Designing an antibody Fv against a bacterial HIT domain protein

An arginine stands out from a loop of this bacterial HIT domain-containing protein, flanked by a tyrosine and a histidine, and both chains of the starting antibody Fv reach it. Every structure and outcome here comes from computer prediction, with nothing measured in the laboratory.

Target: MNCIFCNIEQSRIIDQDAFFFVIRDGYPVTEGHSLFIPYRHALTWFDLTSEEHAALNALLTKQKKLLQEADNTITGFNIGMNCGEDAGQSVMHCHIHLIPRRKGDMEDPKGGVRGVIPHKQKY

Starting design: VH: QVQLVQSGAEVKKPGSSVKVSCKASGGSFSKYVFMISWVRQAPGQGLEWMGGIITNSGITNYAQKFQGRVTITADESTSTAYMELSSLRSEDTAVYYCARGDPGYTLDVWGQGTTVTVSS VL: DIQMTQSPSSVSTSVGDRVTITCRASQDIRYFLAWYQQKPGKAPKLLIYDATNLESGVPSRFSGSGSGTDFTLTISTLQPEDFATYYCQQAYGLPLTFGGGTKVDIK

Folding the sequences together gives this model.
Amino acid sequence: MNCIFCNIEQSRIIDQDAFFFVIRDGYPVTEGHSLFIPYRHALTWFDLTSEEHAALNALLTKQKKLLQEADNTITGFNIGMNCGEDAGQSVMHCHIHLIPRRKGDMEDPKGGVRGVIPHKQKY
Amino acid sequence: QVQLVQSGAEVKKPGSSVKVSCKASGGSFSKYVFMISWVRQAPGQGLEWMGGIITNSGITNYAQKFQGRVTITADESTSTAYMELSSLRSEDTAVYYCARGDPGYTLDVWGQGTTVTVSS
Amino acid sequence: DIQMTQSPSSVSTSVGDRVTITCRASQDIRYFLAWYQQKPGKAPKLLIYDATNLESGVPSRFSGSGSGTDFTLTISTLQPEDFATYYCQQAYGLPLTFGGGTKVDIK
């Protein structure tokens, strides 16, 4: 088994529940960028069970609150995931990104996740 | 190269309890998160999942059949998981296996098994 | 609970033959299926994970196929050491459940 999320070091885990663990991204887009990873080896968000979806939602909400309590400069978030190689998934174990955003961290942030195709970000 | 080594065979009377240990070698519960399951096999029968534990958090799940009779624990300092089955009956005579889930609920490493015999 | 129905319950066959074992889940489990080999007096050994992926160190004559509800383990050219009982197991959700097993005997 060569999945880097299947044998995670305990010291990297910053939060968890029965279905998911949370780590900081090793290549953060912004400070506090976090990954939400199921213990079960699901490939994508579409492979999650109803229970896993509910747990993910609760854990995302908790971490949003904790990040903002620790850093009042956080004024927004992007939440996203890459499902499949053609959408840029490089680790074949589902991981959901929570990316804190701050005033001025990008010159023109309008469009947000539309920037997955850079020339389509603006509308 | 993770190995799971279980405690030895037990002979028990009906109504008593048994506690089976499962020690991980080549790995550490204090360094890595393990998902440990317990699976039993009665003589001549198939495999039956009893429950499991996430070792760092202590979160457990039990099959409904064993709810109330089984307790699964883990000790991070010794890298040992335990399964205790109470109110033993003759139909609890089986080989009891511990197994690591990797990936997730797939059981890639198995202990050698512990035979528990329940007889009057 | 997800019921796993495995067939046949046993097969007698010859060295060199192709052996096919099937496993059916009572609901869609996508690719979350494992296959195990168990020899008498021994613990089960993982052969296939995620329906089709060969576990490290398992001979390439073993293969898995299927998704959803219907899955197959194939031994392309049976060897004497393949005499064993084979189990499927759904890894989709708790409780984990196993097929009833298939005993492969050499004729």

Heavy and light chain residues carry the prefixes H: and L:, target residues have none, and numbering is sequential along each chain. Each trial mutates the template, the best design so far, and is compared with it.

1. What do H:V33I/L:R30K do? H:V33, in CDR-H1, rests against Q10 and I13, while L:R30, in CDR-L1, touches D47 and hydrogen bonds to the F46 backbone. Predicted binding is improved, and this design becomes the template. The lysine keeps the arginine's contacts, and the isoleucine trades Q10 for Y39. Its extra carbon may fill the hydrophobic space between I13 and Y39, though either mutation could be responsible.

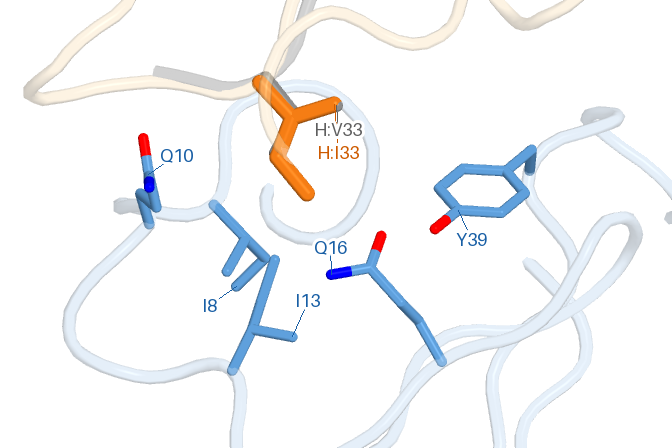
H:V33I beside I8, Q10, I13, Q16 and Y39, with the old side chain gray, the new one orange and target residues blue. These views use one predicted model apiece and draw its polar contacts as dashes; the text goes by what most predictions agree on, which may be fewer bonds.

2. How does CDR-H3 respond to H:G101A/H:D102I/H:P103M/H:T106I? H:P103 lies against M1 and H41, H:D102 grazes M1, C6 and N7, and the other two have no lasting target contact. Predicted affinity rises, and all four mutations join the template. H:M103 keeps the proline's contacts and adds a backbone hydrogen bond with H41, while H:G104 gains one with Y39. The other new side chains stay clear of the target, and L:Y31 loses D47. Replacing proline frees a backbone NH, which may help the loop pair with the target, but no mutation is tested alone.

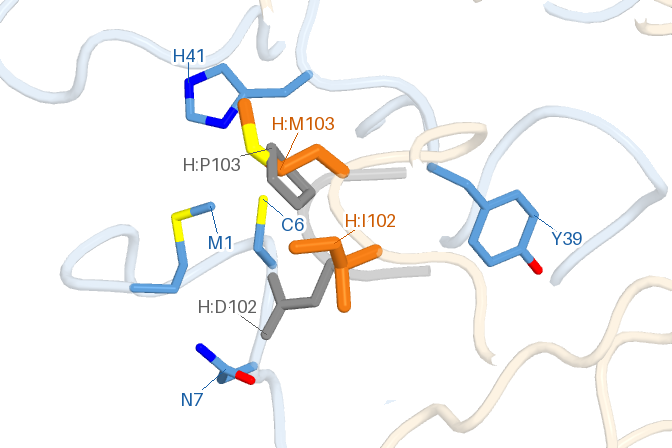
H:P103M and H:D102I with M1, C6, N7, Y39 and H41.

3. What about exchanging aromatic rings with H:Y32W/H:Y105H? H:Y32 now touches N7 and E9, and H:Y105 leans on R40. Predicted affinity falls sharply. The tryptophan meets I8 and E9, the histidine stays on R40, and H:I59 loses Q16. Histidine may offer the arginine a poorer surface than tyrosine does, or tryptophan may be too bulky.

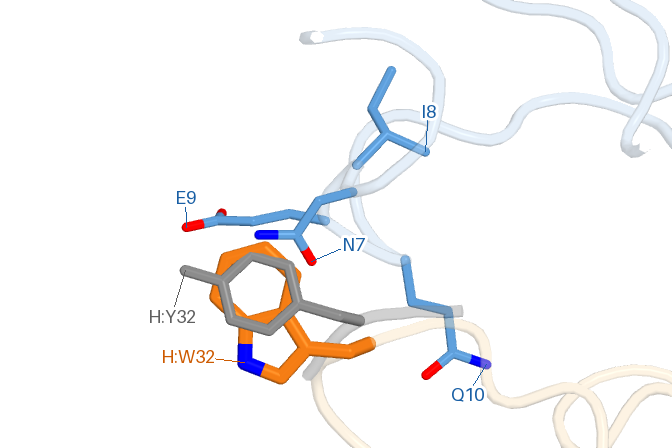
H:Y32W with N7, I8, E9 and Q10.

4. Where do H:F29L/H:Y32F/H:I33Y/H:I54V lead? The H:F29 backbone bonds to Q10, and H:Y32 touches N7 and E9. H:I33 nestles among I8, I13, F21 and Y39, and H:I54, in CDR-H2, meets A18 and Y39. The set is predicted to be severely damaging. The antibody cannot be placed reliably, so its contacts are unknown. A tyrosine might overfill the space around H:I33, though the other mutations could also contribute.

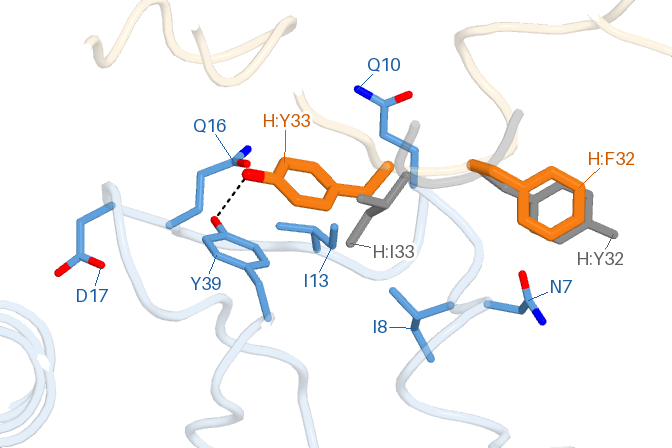
H:I33Y and H:Y32F near N7, I8, Q10, I13 and Y39.

5. What follows from H:F29L/H:I54S? H:F29 reaches Q10 through its backbone, while H:I54 covers A18 and Y39. Predicted binding is greatly reduced, with no dependable arrangement of the complex. A small, polar serine would probably leave that nonpolar patch uncovered, and losing the phenylalanine might reshape CDR-H1.

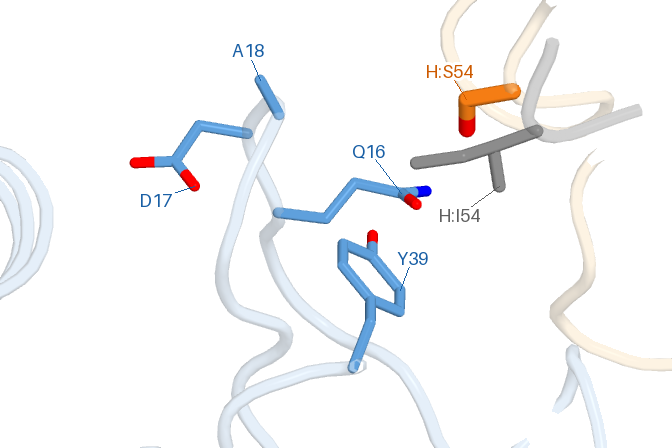
H:I54S with Q16, D17, A18 and Y39.

6. How does the light chain take L:F32D/L:L94I? L:F32 lies against R40 and A42, and L:L94, in CDR-L3, only brushes F19 and E51. Predicted affinity drops steeply. The aspartate does form a salt bridge with R40, but the A42 contact goes, L:Y31 loses L43, and L:I94 makes no lasting contact. An exposed charge pair, competing with water, may be poor compensation for an aromatic face.

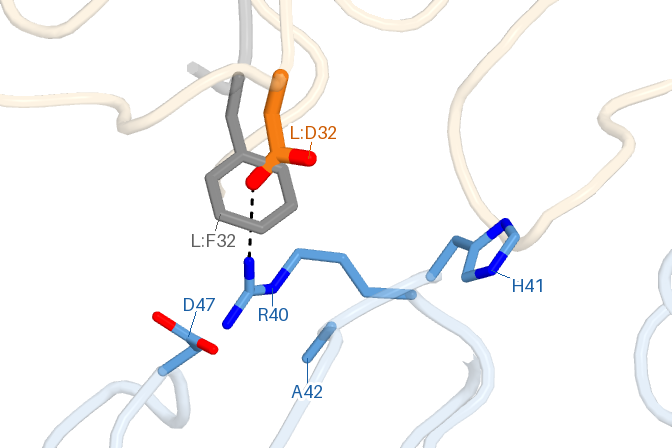
L:F32D with R40, H41, A42 and D47.

7. And L:K30R/L:A91Y, which restore one starting residue and enlarge another? L:K30 touches D47, and L:A91 sits just within reach of R40. The pair is predicted to be highly damaging. The arginine forms a salt bridge with D47, and the tyrosine still only skims R40. These contacts do not explain the loss, although a large ring might disturb the neighboring loops.

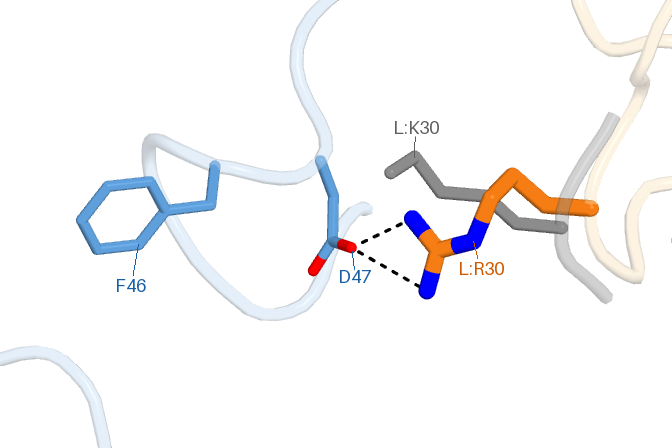
L:K30R with F46 and D47.

8. What happens around R40 with H:Y105N/L:Y92F? H:Y105 rests on that arginine, while L:Y92 bonds to it through its backbone and touches T49. Predicted binding is much reduced. L:F92 preserves both interactions, but H:N105 hardly reaches R40, and a new backbone bond between H:I33 and I8 does not compensate. The missing ring at H:105 is the likelier cause, though the lost hydroxyl at L:92 may matter too.

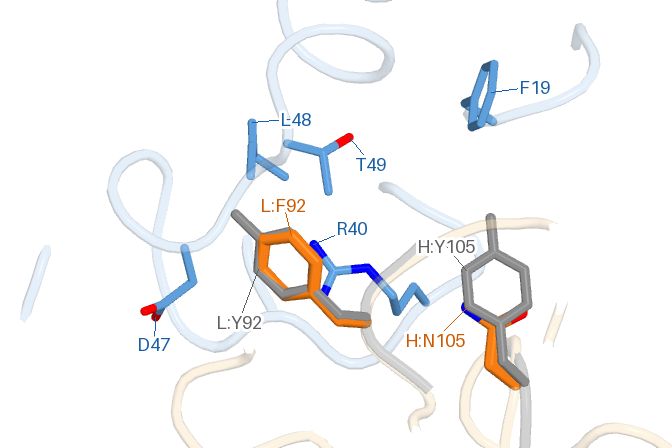
L:Y92F and H:Y105N with F19, R40, D47, L48 and T49.

9. What comes of H:M103L/L:A91G? H:M103 touches M1 and H41 and shares a backbone bond with the latter, and L:A91 is at the fringe of R40. Predicted affinity falls a long way. The leucine keeps those interactions and adds C6, and the glycine remains marginal. However, H:Y105 comes off R40, and L:Y92 loses its bond to it. Glycine may loosen CDR-L3, or the branched leucine may shift CDR-H3.

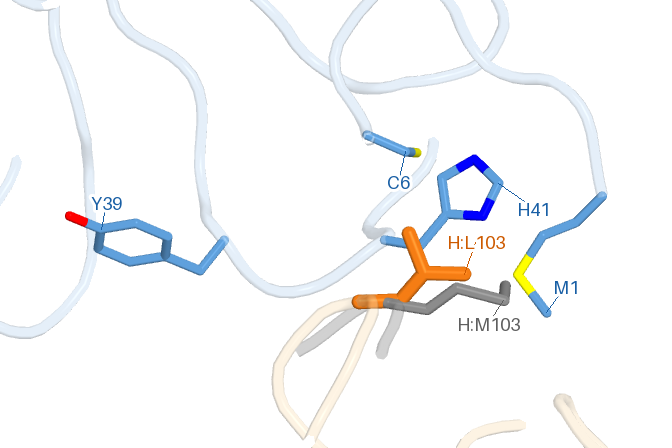
H:M103L with M1, C6, Y39 and H41.

10. How do H:Y32H/H:N61V fare? H:Y32 contacts N7 and E9, whereas H:N61 only grazes A18. The pair is predicted to be tolerated, with essentially unchanged binding, so the template stays. The histidine has no lasting target contact, and the valine remains peripheral. H:K31 loses its bond with Q10, and H:I33 leaves I13 and Y39, while H:F34 gains Q10 and L:L94 gains F19. These shifts may offset each other, and the contacts of H:Y32 appear dispensable.

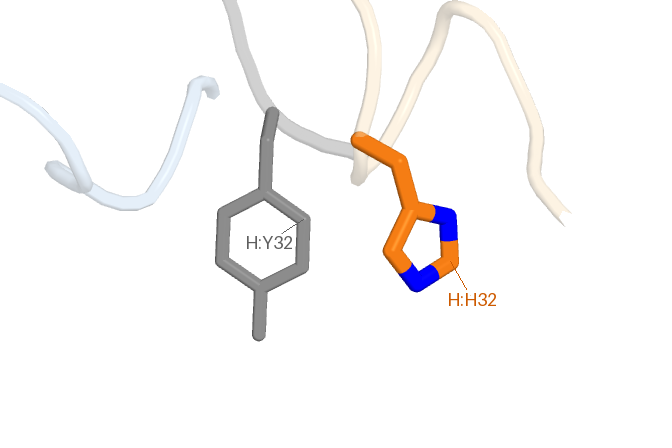
H:Y32H, with the old binder laid onto the new pose and no target residue near enough to draw.

11. What is the effect of H:F29L/H:Y105F? The old residues supply a backbone bond to Q10 and a ring against R40, respectively. Predicted binding is strongly reduced. Both interactions survive, while H:M35 loses Y39, so the contacts explain little. Every trial containing H:F29L has fared badly, hinting that phenylalanine supports the loop, but the hydroxyl of H:Y105 could matter as well.

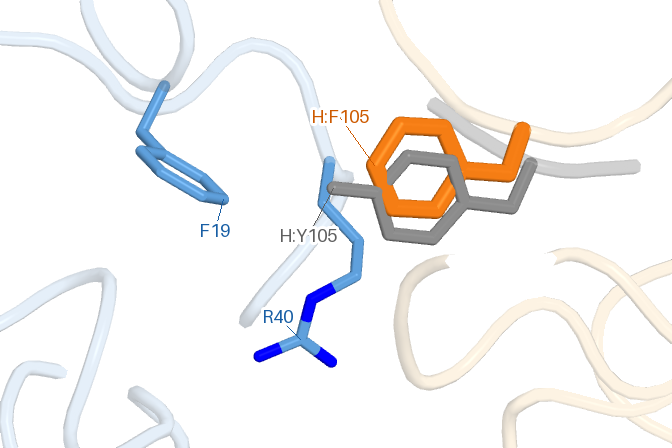
H:Y105F with F19 and R40.

12. What if H:I54H/H:N56K/H:N61D/L:F32L arrive together? H:I54 meets A18 and Y39, H:N56 touches Q10, H:N61 skirts A18, and L:F32 covers R40 and A42. Predicted affinity plunges, and no trustworthy binding geometry emerges. Valine, serine and now histidine at H:54 all accompany this result, suggesting that isoleucine's size and shape suit the patch, although each comes with other mutations.

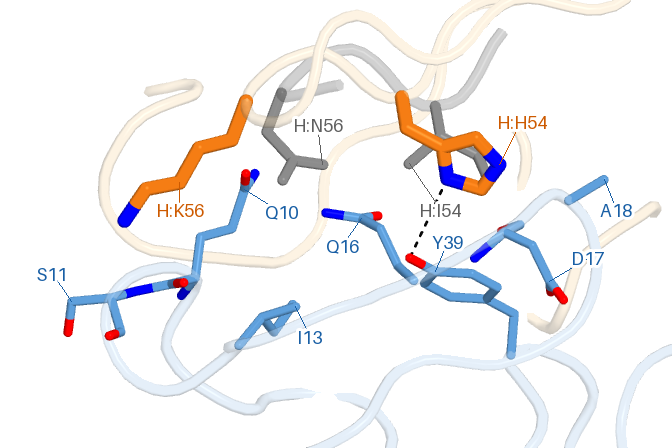
H:I54H and H:N56K near Q10, I13, Q16, A18 and Y39.

13. How does the interface take H:N56T/H:S57Q/H:I59M/L:Y31I? In CDR-H2, H:N56 touches Q10, H:S57 touches Q16, and H:I59 spans Q16, D17 and A18. L:Y31 rests on L43 and bonds to its backbone. The combination is predicted to be very damaging, leaving the antibody's position uncertain. Isoleucine has no hydroxyl for the L43 bond, and longer side chains may crowd Q16, but the cause remains open.

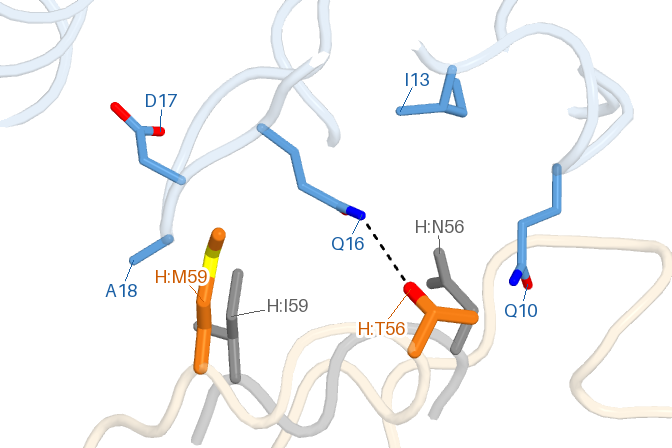
H:I59M and H:N56T with Q10, I13, Q16, D17 and A18.

14. What do the hydrophobic replacements H:Y32F/H:N56L/L:F32W/L:L94F bring? H:Y32 sits by N7 and E9, H:N56 by Q10, and L:F32 by R40 and A42, while L:L94 brushes F19 and E51. Predicted binding is reduced drastically, again without a credible placement. Leucine may suit the polar Q10 poorly, and tryptophan may be too large beside R40. Neither idea is tested separately.

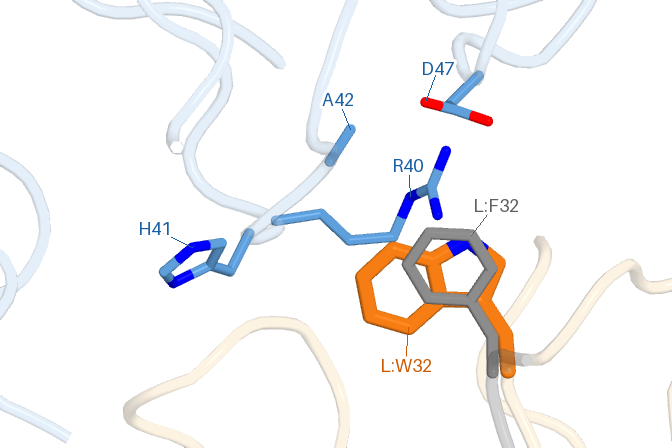
L:F32W with R40, H41, A42 and D47.

15. What changes with H:K31L/H:G104Q? Both old residues bond backbone to backbone, H:K31 with Q10 and H:G104 with Y39. Predicted affinity falls heavily. The leucine keeps its bond. The glutamine lies against Y39 and R40, but its backbone bond is gone, as are the bond from H:M103 to H41 and the contact of H:M35 with Y39. A side chain at H:104 probably keeps the two backbones apart.

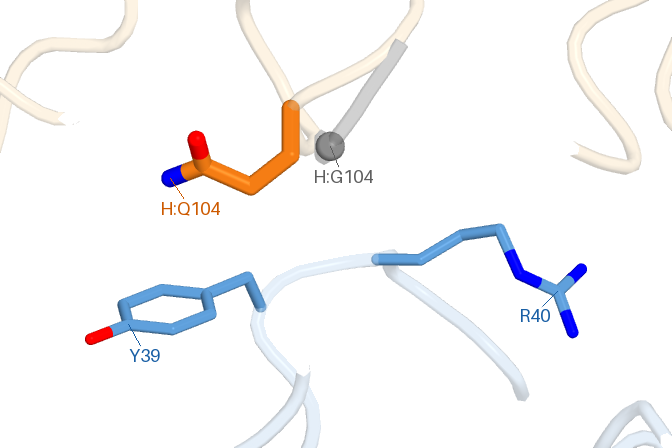
H:G104Q with Y39 and R40.

16. What results from H:I33M/H:M35F/H:G104Y/L:A91P? H:I33 touches I8, I13, F21 and Y39, H:M35 rests on Y39, H:G104 bonds to the Y39 backbone, and L:A91 grazes R40. These mutations are predicted to be deeply damaging. The methionine loses I8, the phenylalanine stays on Y39, and the proline remains marginal. Like glutamine, tyrosine at H:104 meets Y39 and R40 while the backbone bonds to Y39 and H41 disappear. That repetition points toward glycine, without clearing the other mutations.

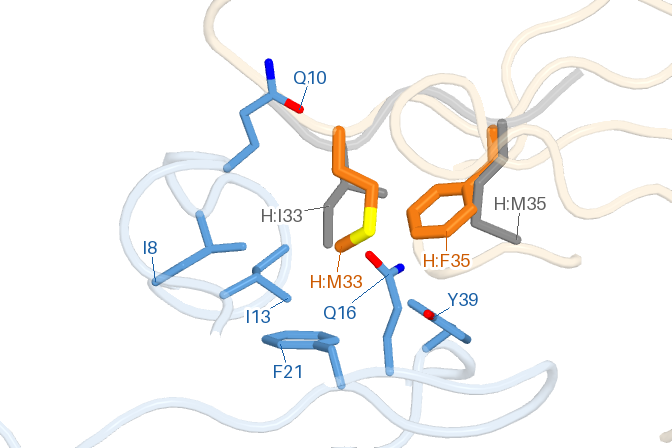
H:I33M and H:M35F with I8, Q10, I13, Q16, F21 and Y39.

The best design is the template from trial 2, carrying H:V33I/H:G101A/H:D102I/H:P103M/H:T106I/L:R30K. Its predicted binding is greatly improved over the start, and its modelled interface is moderately confident.

Final design: VH: QVQLVQSGAEVKKPGSSVKVSCKASGGSFSKYIFMISWVRQAPGQGLEWMGGIITNSGITNYAQKFQGRVTITADESTSTAYMELSSLRSEDTAVYYCARAIMGYILDVWGQGTTVTVSS VL: DIQMTQSPSSVSTSVGDRVTITCRASQDIKYFLAWYQQKPGKAPKLLIYDATNLESGVPSRFSGSGSGTDFTLTISTLQPEDFATYYCQQAYGLPLTFGGGTKVDIK

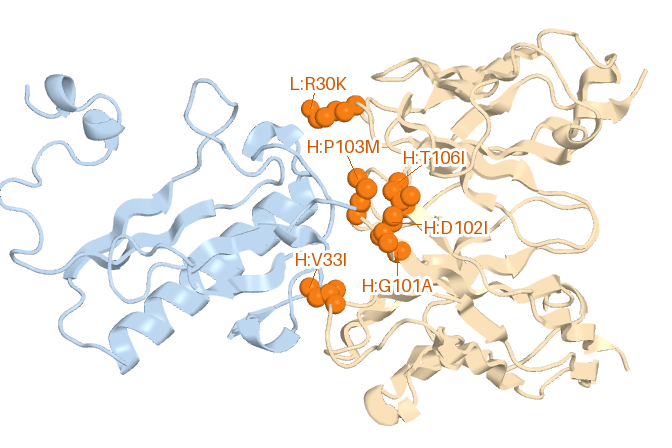
The whole final complex, with the target pale blue, the binder pale orange and side chains that differ from the start as orange spheres.

What does this target want from a binder? Since mutations always come in groups, preferences at single positions are inferences. Above all, the predictions favor a close fit to the loop holding Y39, R40 and H41. Glycine at H:104 and methionine at H:103 pair with its backbone. Around Y39 and the neighboring I8, I13, A18 and F21, the favored side chains are hydrophobic and medium-sized, namely H:I33, H:M35 and H:I54. Around R40 they are the aromatic H:Y105 and L:F32, with L:Y92 supplying a backbone bond.

At the edges, the predictions favor keeping H:F29, the small polar H:N56 and H:S57 by Q10 and Q16, H:I59 beside them, L:Y31 on L43, L:K30 near D47, and alanine at L:91. H:32 and H:61 allow some variation. The predictions argue against adding a side chain at H:104, replacing H:I54, or trading a ring beside R40 for a charge. A new salt bridge or extra contact does not by itself raise predicted affinity here.